Refining a minibinder against a tetratricopeptide repeat protein

The target was a tetratricopeptide repeat-containing protein from Hyphomicrobiales, possibly a single domain of it.

Target sequence: MTTKRQIKKLLEVAASRHPDLVVRGPFLVLAPLRHVLRSISIDRSWNADYPRFYWHIGHAFNPTGSLQGLCPDIFWLPDEGPRLWSQPGFTEAFIETLDQRIMPMLRRVQTIEDMFHVRGEPRSCEYDNWLIRHEPYRIQILTALGRFEEAAPIYEQIRDWHLTMKNWWQPRFEAASRLGALVAAGDHPAIIALLHQWEDEFVARNRLEDIYERTPFPAEQI

Starting binder, 94 residues: GYELASSPEAYEARMDEEVERGNAHHVIRVMRDWDSEDDDTLEVIIPDTPSKLTLEQAKEIAEDPDNLEKHFPDLSPDSPMGRALVNALREATA

The predicted pose of the binder on its target:
Amino acid sequence: MTTKRQIKKLLEVAASRHPDLVVRGPFLVLAPLRHVLRSISIDRSWNADYPRFYWHIGHAFNPTGSLQGLCPDIFWLPDEGPRLWSQPGFTEAFIETLDQRIMPMLRRVQTIEDMFHVRGEPRSCEYDNWLIRHEPYRIQILTALGRFEEAAPIYEQIRDWHLTMKNWWQPRFEAASRLGALVAAGDHPAIIALLHQWEDEFVARNRLEDIYERTPFPAEQI
Amino acid sequence: GYELASSPEAYEARMDEEVERGNAHHVIRVMRDWDSEDDDTLEVIIPDTPSKLTLEQAKEIAEDPDNLEKHFPDLSPDSPMGRALVNALREATA
């Protein structure tokens, strides 16, 4: 099994090369955090020699959110080089993959709007970002963008579902319904307050205060 | 693409479709618990909410999927989501 020490050592090498990356547990989080979580994680694989790498994109104004984000995907080192923990040059291969493929992709995602257009490698980003396909998250994102006319009909569709749901999706629908009700009421100050509250809570929950830059949402500038 | 689900059941069916398309990691992840001092605990993340299992519990589910409902009573081992979680736990305990 991959050890915490192996992972921690690799994360520290990556962070030393990229001053905009901070270590949080098994995660590297890309600074600054403004509305969009961008992170990388290394999982403790069951096979001691196999690495397990993810990249993550998510919105920080998410009351159910974590450093895992909402759009995680696996990435791989090149087949033609070292790609196992035990192989000489493994660390260098990881750093080159990070520098050449993963970091440029993550750095292009800066705004909430950029989340709709995540593209790159690995292959799964060739599908539409599933984050925006899910009604509770879509209400949160559209509202933050000030696209209230688009959020309102989604809210009207899903508003009561959380009352009878008995599964792990329920908290997401409850949160989206709470925000959507403010949209339907036209209570703009309350919308903005709730979005900032959710983002502040996410930052505190994940201990990201040192890289957090609290900025207006696009919805505040309409 | 972006058509609204007509019901909670239609929404859940969309999640099953993601699993069937090979995108299970978008809805279920199994990771080692970073905070576990003895390396004997897993986090099951669905989709961004962690739950914890011991390695012993995960092995019981991996060996007999009917044990899944003891820990996740709303998740049938015969459903696409249930099968994906059992497979992830088998990989985690192999």

The site spanned helices, strands and loops. It included an aromatic-rich region around the target's Trp130, His134, Trp168 and Trp169, a strand surface around Asp43 and Tyr54, and the N-terminal region around Lys4. All structures were computed, and every effect on binding was judged from a prediction model's scoring of the interface, without measurement.

Each round mutated the parent, meaning the best design so far. Mutated residues belong to the binder, and the partners they touch belong to the target.

Round 1. Loop residue Asp48, which formed a salt bridge with Arg172 and hydrogen bonds with Asn62 and Thr64, was changed to Phe. The variant was inferior by the score. The ring only grazed Thr64, Tyr137 and Arg172, suggesting that bulk could not replace a carboxylate among these polar partners.

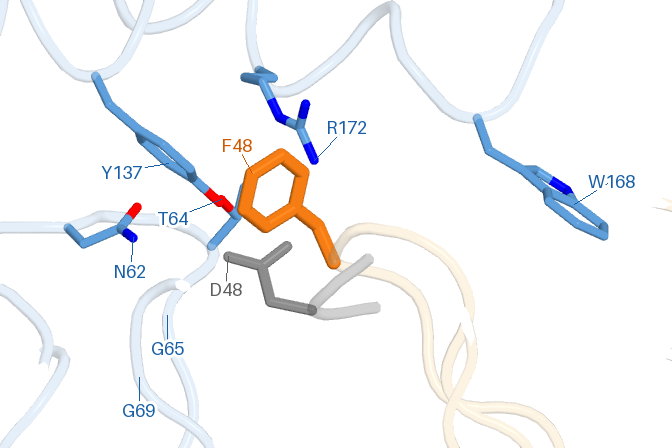
Asp48 to Phe near the target's Asn62, Thr64 and Arg172, with the old side chain gray, the new one orange and target residues blue. Here and below, any dashes link polar atoms that lie close in one sampled model; the text counts only contacts that most of the models share.

Round 2. The mutations were Tyr11 to Arg, Val27 to Arg, Trp34 to Thr and Leu42 to Lys. In the first helix, Tyr11 lay against His134, Trp169 and Phe173. In loops, Val27 touched Trp169, and Trp34 covered Lys4, Ile7, Gly25, Pro26 and Arg44. Strand residue Leu42 had no regular partner. The score rated this combination far inferior, and no reliable binding mode emerged. Charging nonpolar contacts and removing a large ring were both plausible causes.

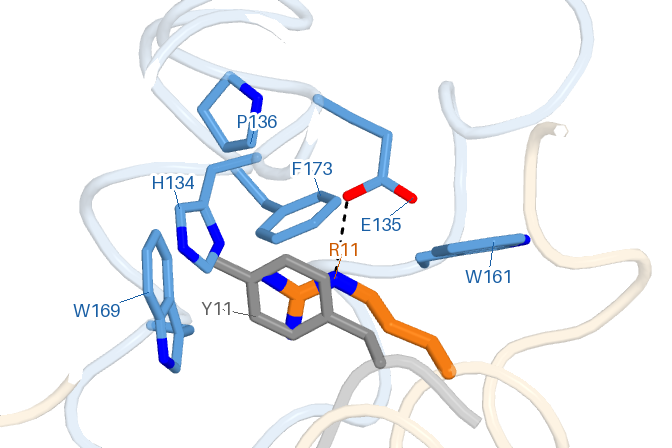
Tyr11 to Arg beside the target's His134, Trp169 and Phe173.

Round 3. Pro8 to Gln, His25 to Asn, Trp34 to Asp and Ala92 to Tyr came together. Helical Pro8 rested on Trp161, loop residue His25 hydrogen-bonded to Asp73, Trp34 lay by Ile7 and Pro26, and helical Ala92 had no lasting contact. The result was far inferior, with the binder's placement uncertain. Losing the Trp34 ring again was a suspect, though no mutation was isolated.

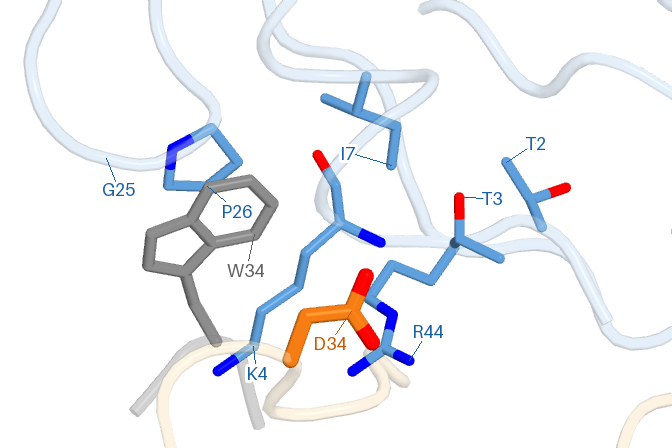
Trp34 to Asp, overlaid on the parent's pose, near the target's Lys4, Ile7 and Pro26.

Round 4. Leu42, in the second strand and without a steady partner, became Phe. By the score, the two designs were about level. Phe42 found no partner either, which probably explained the indifference, although contacts shifted elsewhere.

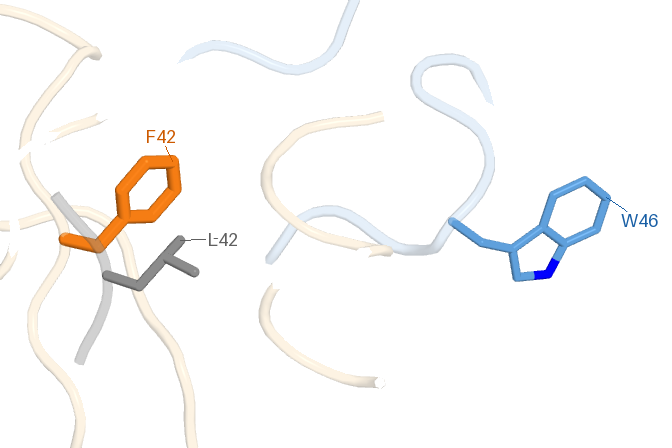
Leu42 to Phe, shown with the target's Trp46.

Round 5. Arg29, in the first strand, leaned on Pro72 and was mutated to Leu. This single change proved far inferior and left no dependable model of the complex. The Pro72 contact hardly explained so large an effect; arginine's reach or charge may have mattered.

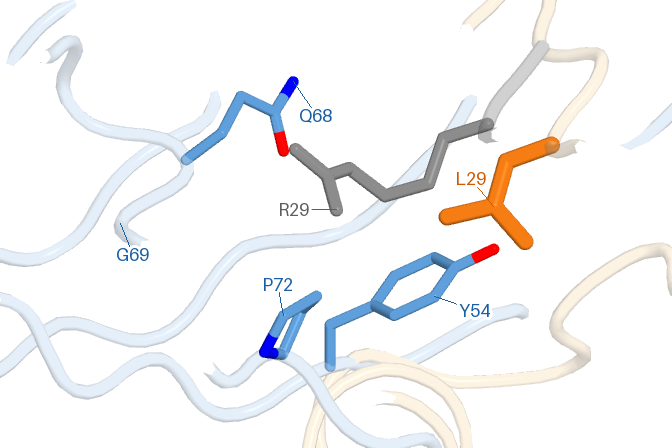
Arg29 to Leu, overlaid on the parent's pose, near the target's Tyr54, Gln68 and Pro72.

Round 6. His25, the loop residue hydrogen-bonded to Asp73, became Phe. The score was essentially unchanged. The new ring settled against Ile74, so nonpolar packing apparently made up for the hydrogen bond.

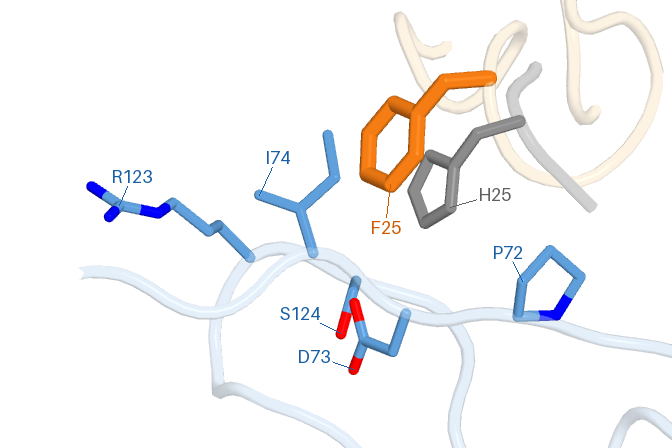
His25 to Phe beside the target's Pro72, Asp73 and Ile74.

Round 7. Arg32, a first-strand residue lying against Met1 and Arg44, became Asn. The variant was superior by the score and became the parent. Asn32 hydrogen-bonded to Arg44 and touched Lys4. The backbones of the binder's Asp33 and Asp38 gained hydrogen bonds to Lys4, while its Asp39 lost a salt bridge to Arg44. Removing a positive charge from between two basic target residues likely helped.

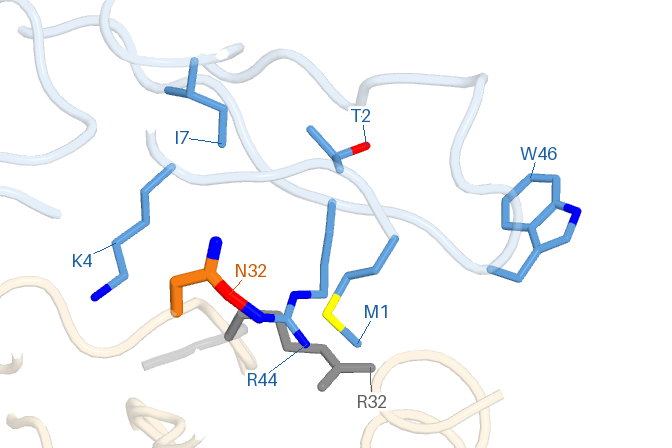
Arg32 to Asn among the target's Met1, Lys4 and Arg44.

Round 8. The new parent received Trp34 to Asp, Ser36 to Tyr, Asp48 to Val and Glu91 to Tyr. Trp34 still covered Ile7 and Pro26, and the loop backbone at Ser36 bonded to Lys4. Asp48 paired with Arg172, and helical Glu91 with Arg52. The outcome was far inferior, with no trustworthy pose. Giving up both salt bridges along with the ring may have been too much.

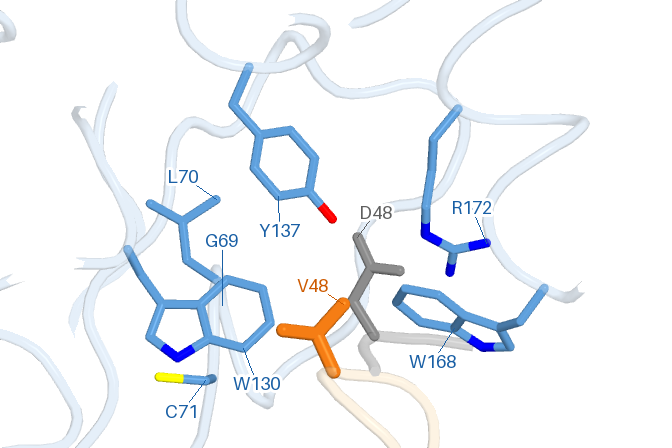
Asp48 to Val near the target's Tyr137, Trp168 and Arg172.

Round 9. This round combined Tyr2 to Ser, Ser7 to Gln, His25 to Phe and Val30 to Lys. Among the loop residues, Tyr2 touched Arg133 and Arg138 and hydrogen-bonded to Glu135, Ser7 brushed Trp161, and His25 now lay on Tyr54 and Ile74. Strand residue Val30 skimmed Asp43. The score placed the variant far below its parent, and its docking was unresolved. Because Phe25 had been tolerated earlier, suspicion fell on the other mutations.

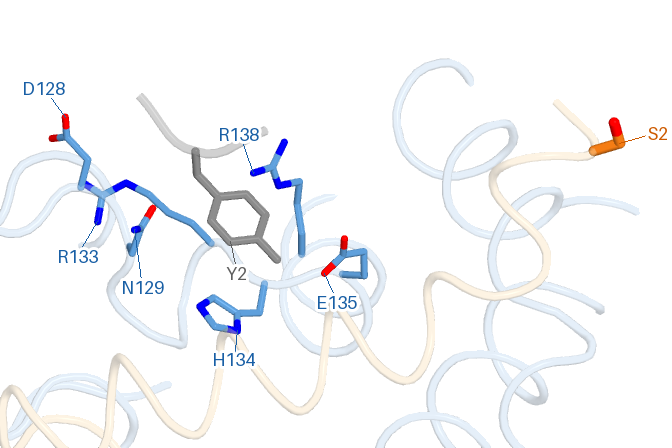
Tyr2 to Ser, overlaid on the parent's pose, near the target's Arg133, Glu135 and Arg138.

Round 10. Tyr11, which hydrogen-bonded to His134 and nestled against Trp169 and Phe173, became Met. Neither version was clearly superior. Met11 kept all these neighbors and also reached Met165, implying that nonpolar filling mattered more than the tyrosine hydroxyl.

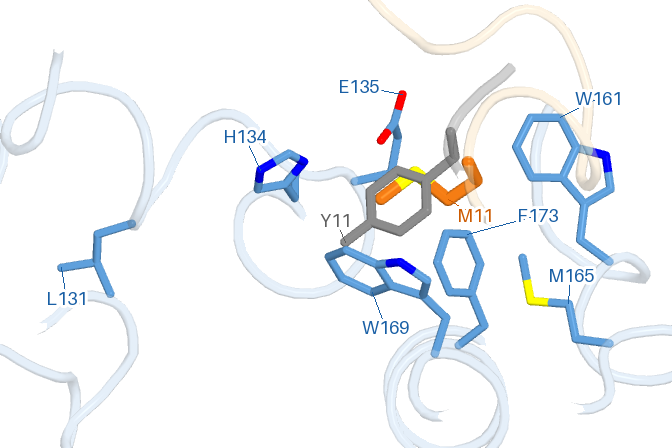
Tyr11 to Met among the target's His134, Met165, Trp169 and Phe173.

Round 11. The mutations were Pro8 to Leu, Arg21 to Glu, Met31 to Lys and Asp48 to Leu. Pro8 sat on Trp161 and Met165, helical Arg21 had no stable partner, strand residue Met31 touched Pro26, Phe27 and Asp43, and Asp48 held its polar network around Arg172. This set scored as far inferior and could not be placed with confidence. Losing Asp48 probably contributed, given round 1, and lysine may have suited Pro26 and Phe27 poorly.

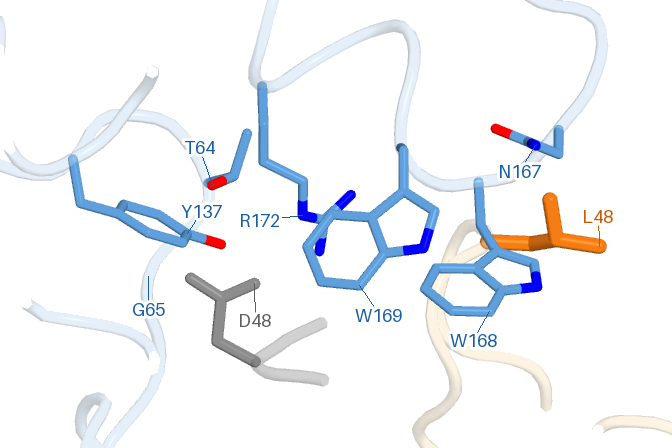
Asp48 to Leu, overlaid on the parent's pose, near the target's Thr64, Tyr137 and Arg172.

Round 12. The first helix took Glu12 to Tyr, Glu18 to Leu and Arg21 to Met, and the third strand took Thr49 to Gln. Glu12 had hydrogen-bonded to Asn167 and Thr49 to Arg172, while the other two lacked steady contacts. By the score, the variant was inferior. Tyr12 kept the Asn167 bond and added packing on Met165 and Trp169, but Leu18, Met21 and Gln49 made only glancing contacts. The lost bond to Arg172 was one possible cause.

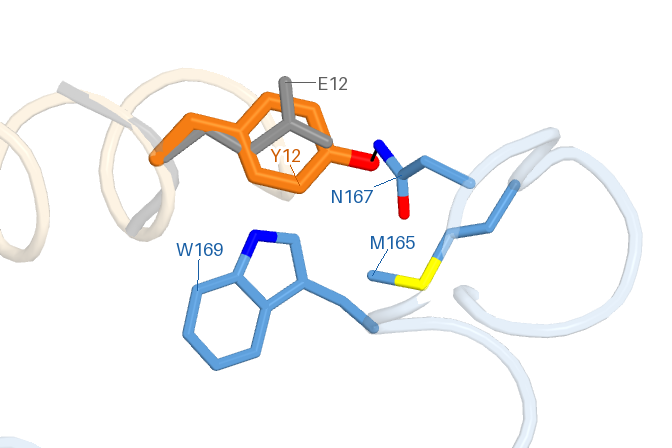
Glu12 to Tyr beside the target's Met165, Asn167 and Trp169.

Round 13. Tyr11, seated among His134, Trp169 and Phe173, was mutated to Lys. The change was far inferior, and the model found no convincing arrangement. Since similarly flexible Met had been tolerated, the likely problem was a charge in this largely nonpolar pocket, consistent with the Arg variant in round 2.

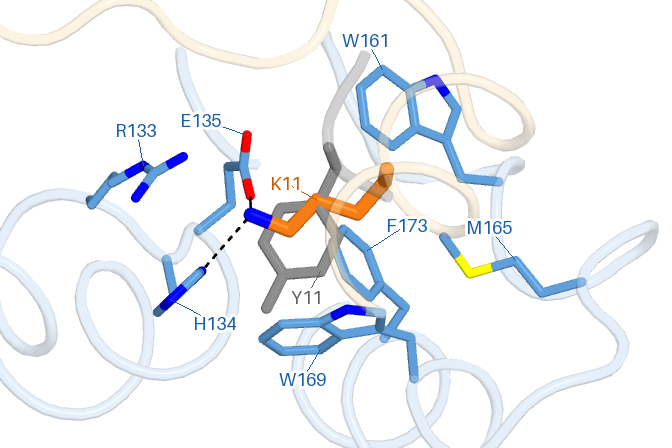
Tyr11 to Lys among the target's His134, Trp169 and Phe173.

Round 14. Glu12 to Gln was combined with three loop mutations: His26 to Leu, Trp34 to Phe and Pro47 to Gly. Glu12 bonded to Asn167, His26 touched Cys125, Trp34 covered Lys4, Ile7, Gly25 and Pro26, and Pro47 lay on Trp168, Trp169 and Arg172. The score judged the variant superior, making it the parent. Gln12 hydrogen-bonded to Trp169, Leu26 added Cys71 and Trp130, and Phe34 kept the old partners and added Lys8. Gly47 made little contact, but the binder's Met81 gained Trp169. Better nonpolar packing was a plausible reason, though no single mutation could be credited.

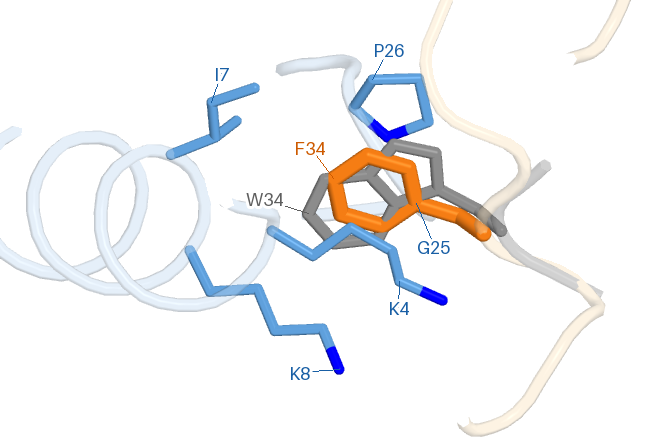
Trp34 to Phe against the target's Lys4, Ile7, Lys8 and Pro26.

Round 15. Met15 to Val, His25 to Met, Asn32 to Glu and Ile45 to Arg were made together. Helical Met15 touched Trp130, His134 and Trp169, His25 lay on Tyr54, Pro72 and Ile74, Asn32 bonded to Arg44, and strand residue Ile45 grazed Gln68. The variant roughly tied with the parent, which was retained. Val15 kept only Trp169, Met25 lost Ile74, Glu32 touched only Lys4, and Arg45 brushed Ser66. A new salt bridge from the binder's Asp39 to Lys4 may have offset the losses.

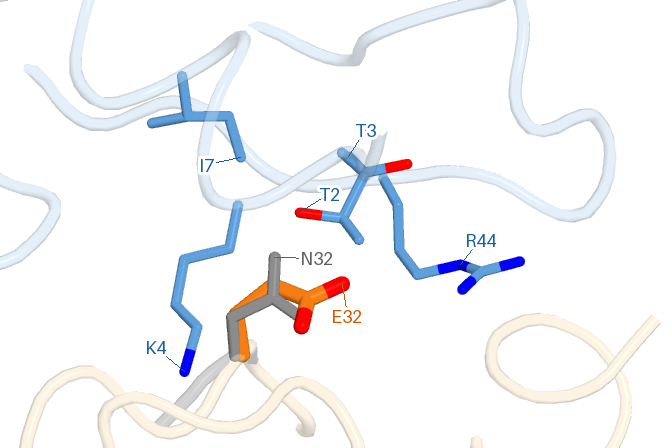
Asn32 to Glu near the target's Lys4 and Arg44.

The best design came from round 14, carrying Glu12 to Gln, His26 to Leu, Arg32 to Asn, Trp34 to Phe and Pro47 to Gly. It was far superior to the start by the score, with a confidently predicted interface.

Final sequence: GYELASSPEAYQARMDEEVERGNAHLVIRVMNDFDSEDDDTLEVIIGDTPSKLTLEQAKEIAEDPDNLEKHFPDLSPDSPMGRALVNALREATA

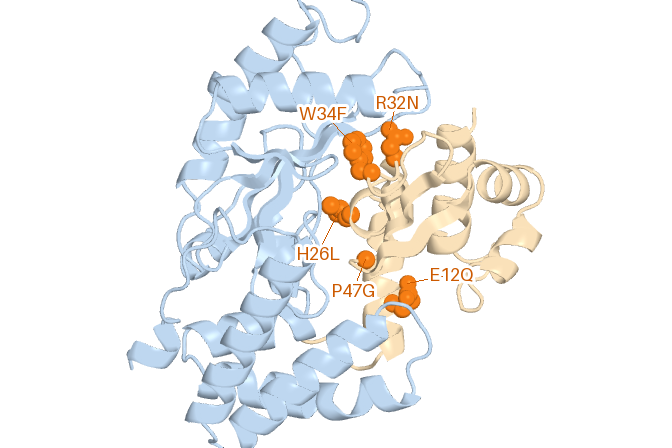
The final complex, with the target pale blue, the binder pale orange and the mutated side chains as orange spheres.

The predictions favored an uncharged, sizeable side chain, Tyr or Met, at binder position 11, facing the target's Trp169 and Phe173. They favored Asp at 48, opposite Arg172, and Arg at 29, which in the final model bridged to Asp43 and hydrogen-bonded to Ser41 and Gln68. Beside the target's Lys4 and Arg44, position 32 did better as Asn than as Arg. On the weaker evidence of combined mutations, an aromatic ring suited 34 and Leu suited 26, while positions 25 and 42 each accepted Phe alone. The changes to avoid were a positive charge at 11, nonpolar replacements at 29 or 48 and, less certainly, small polar residues at 34.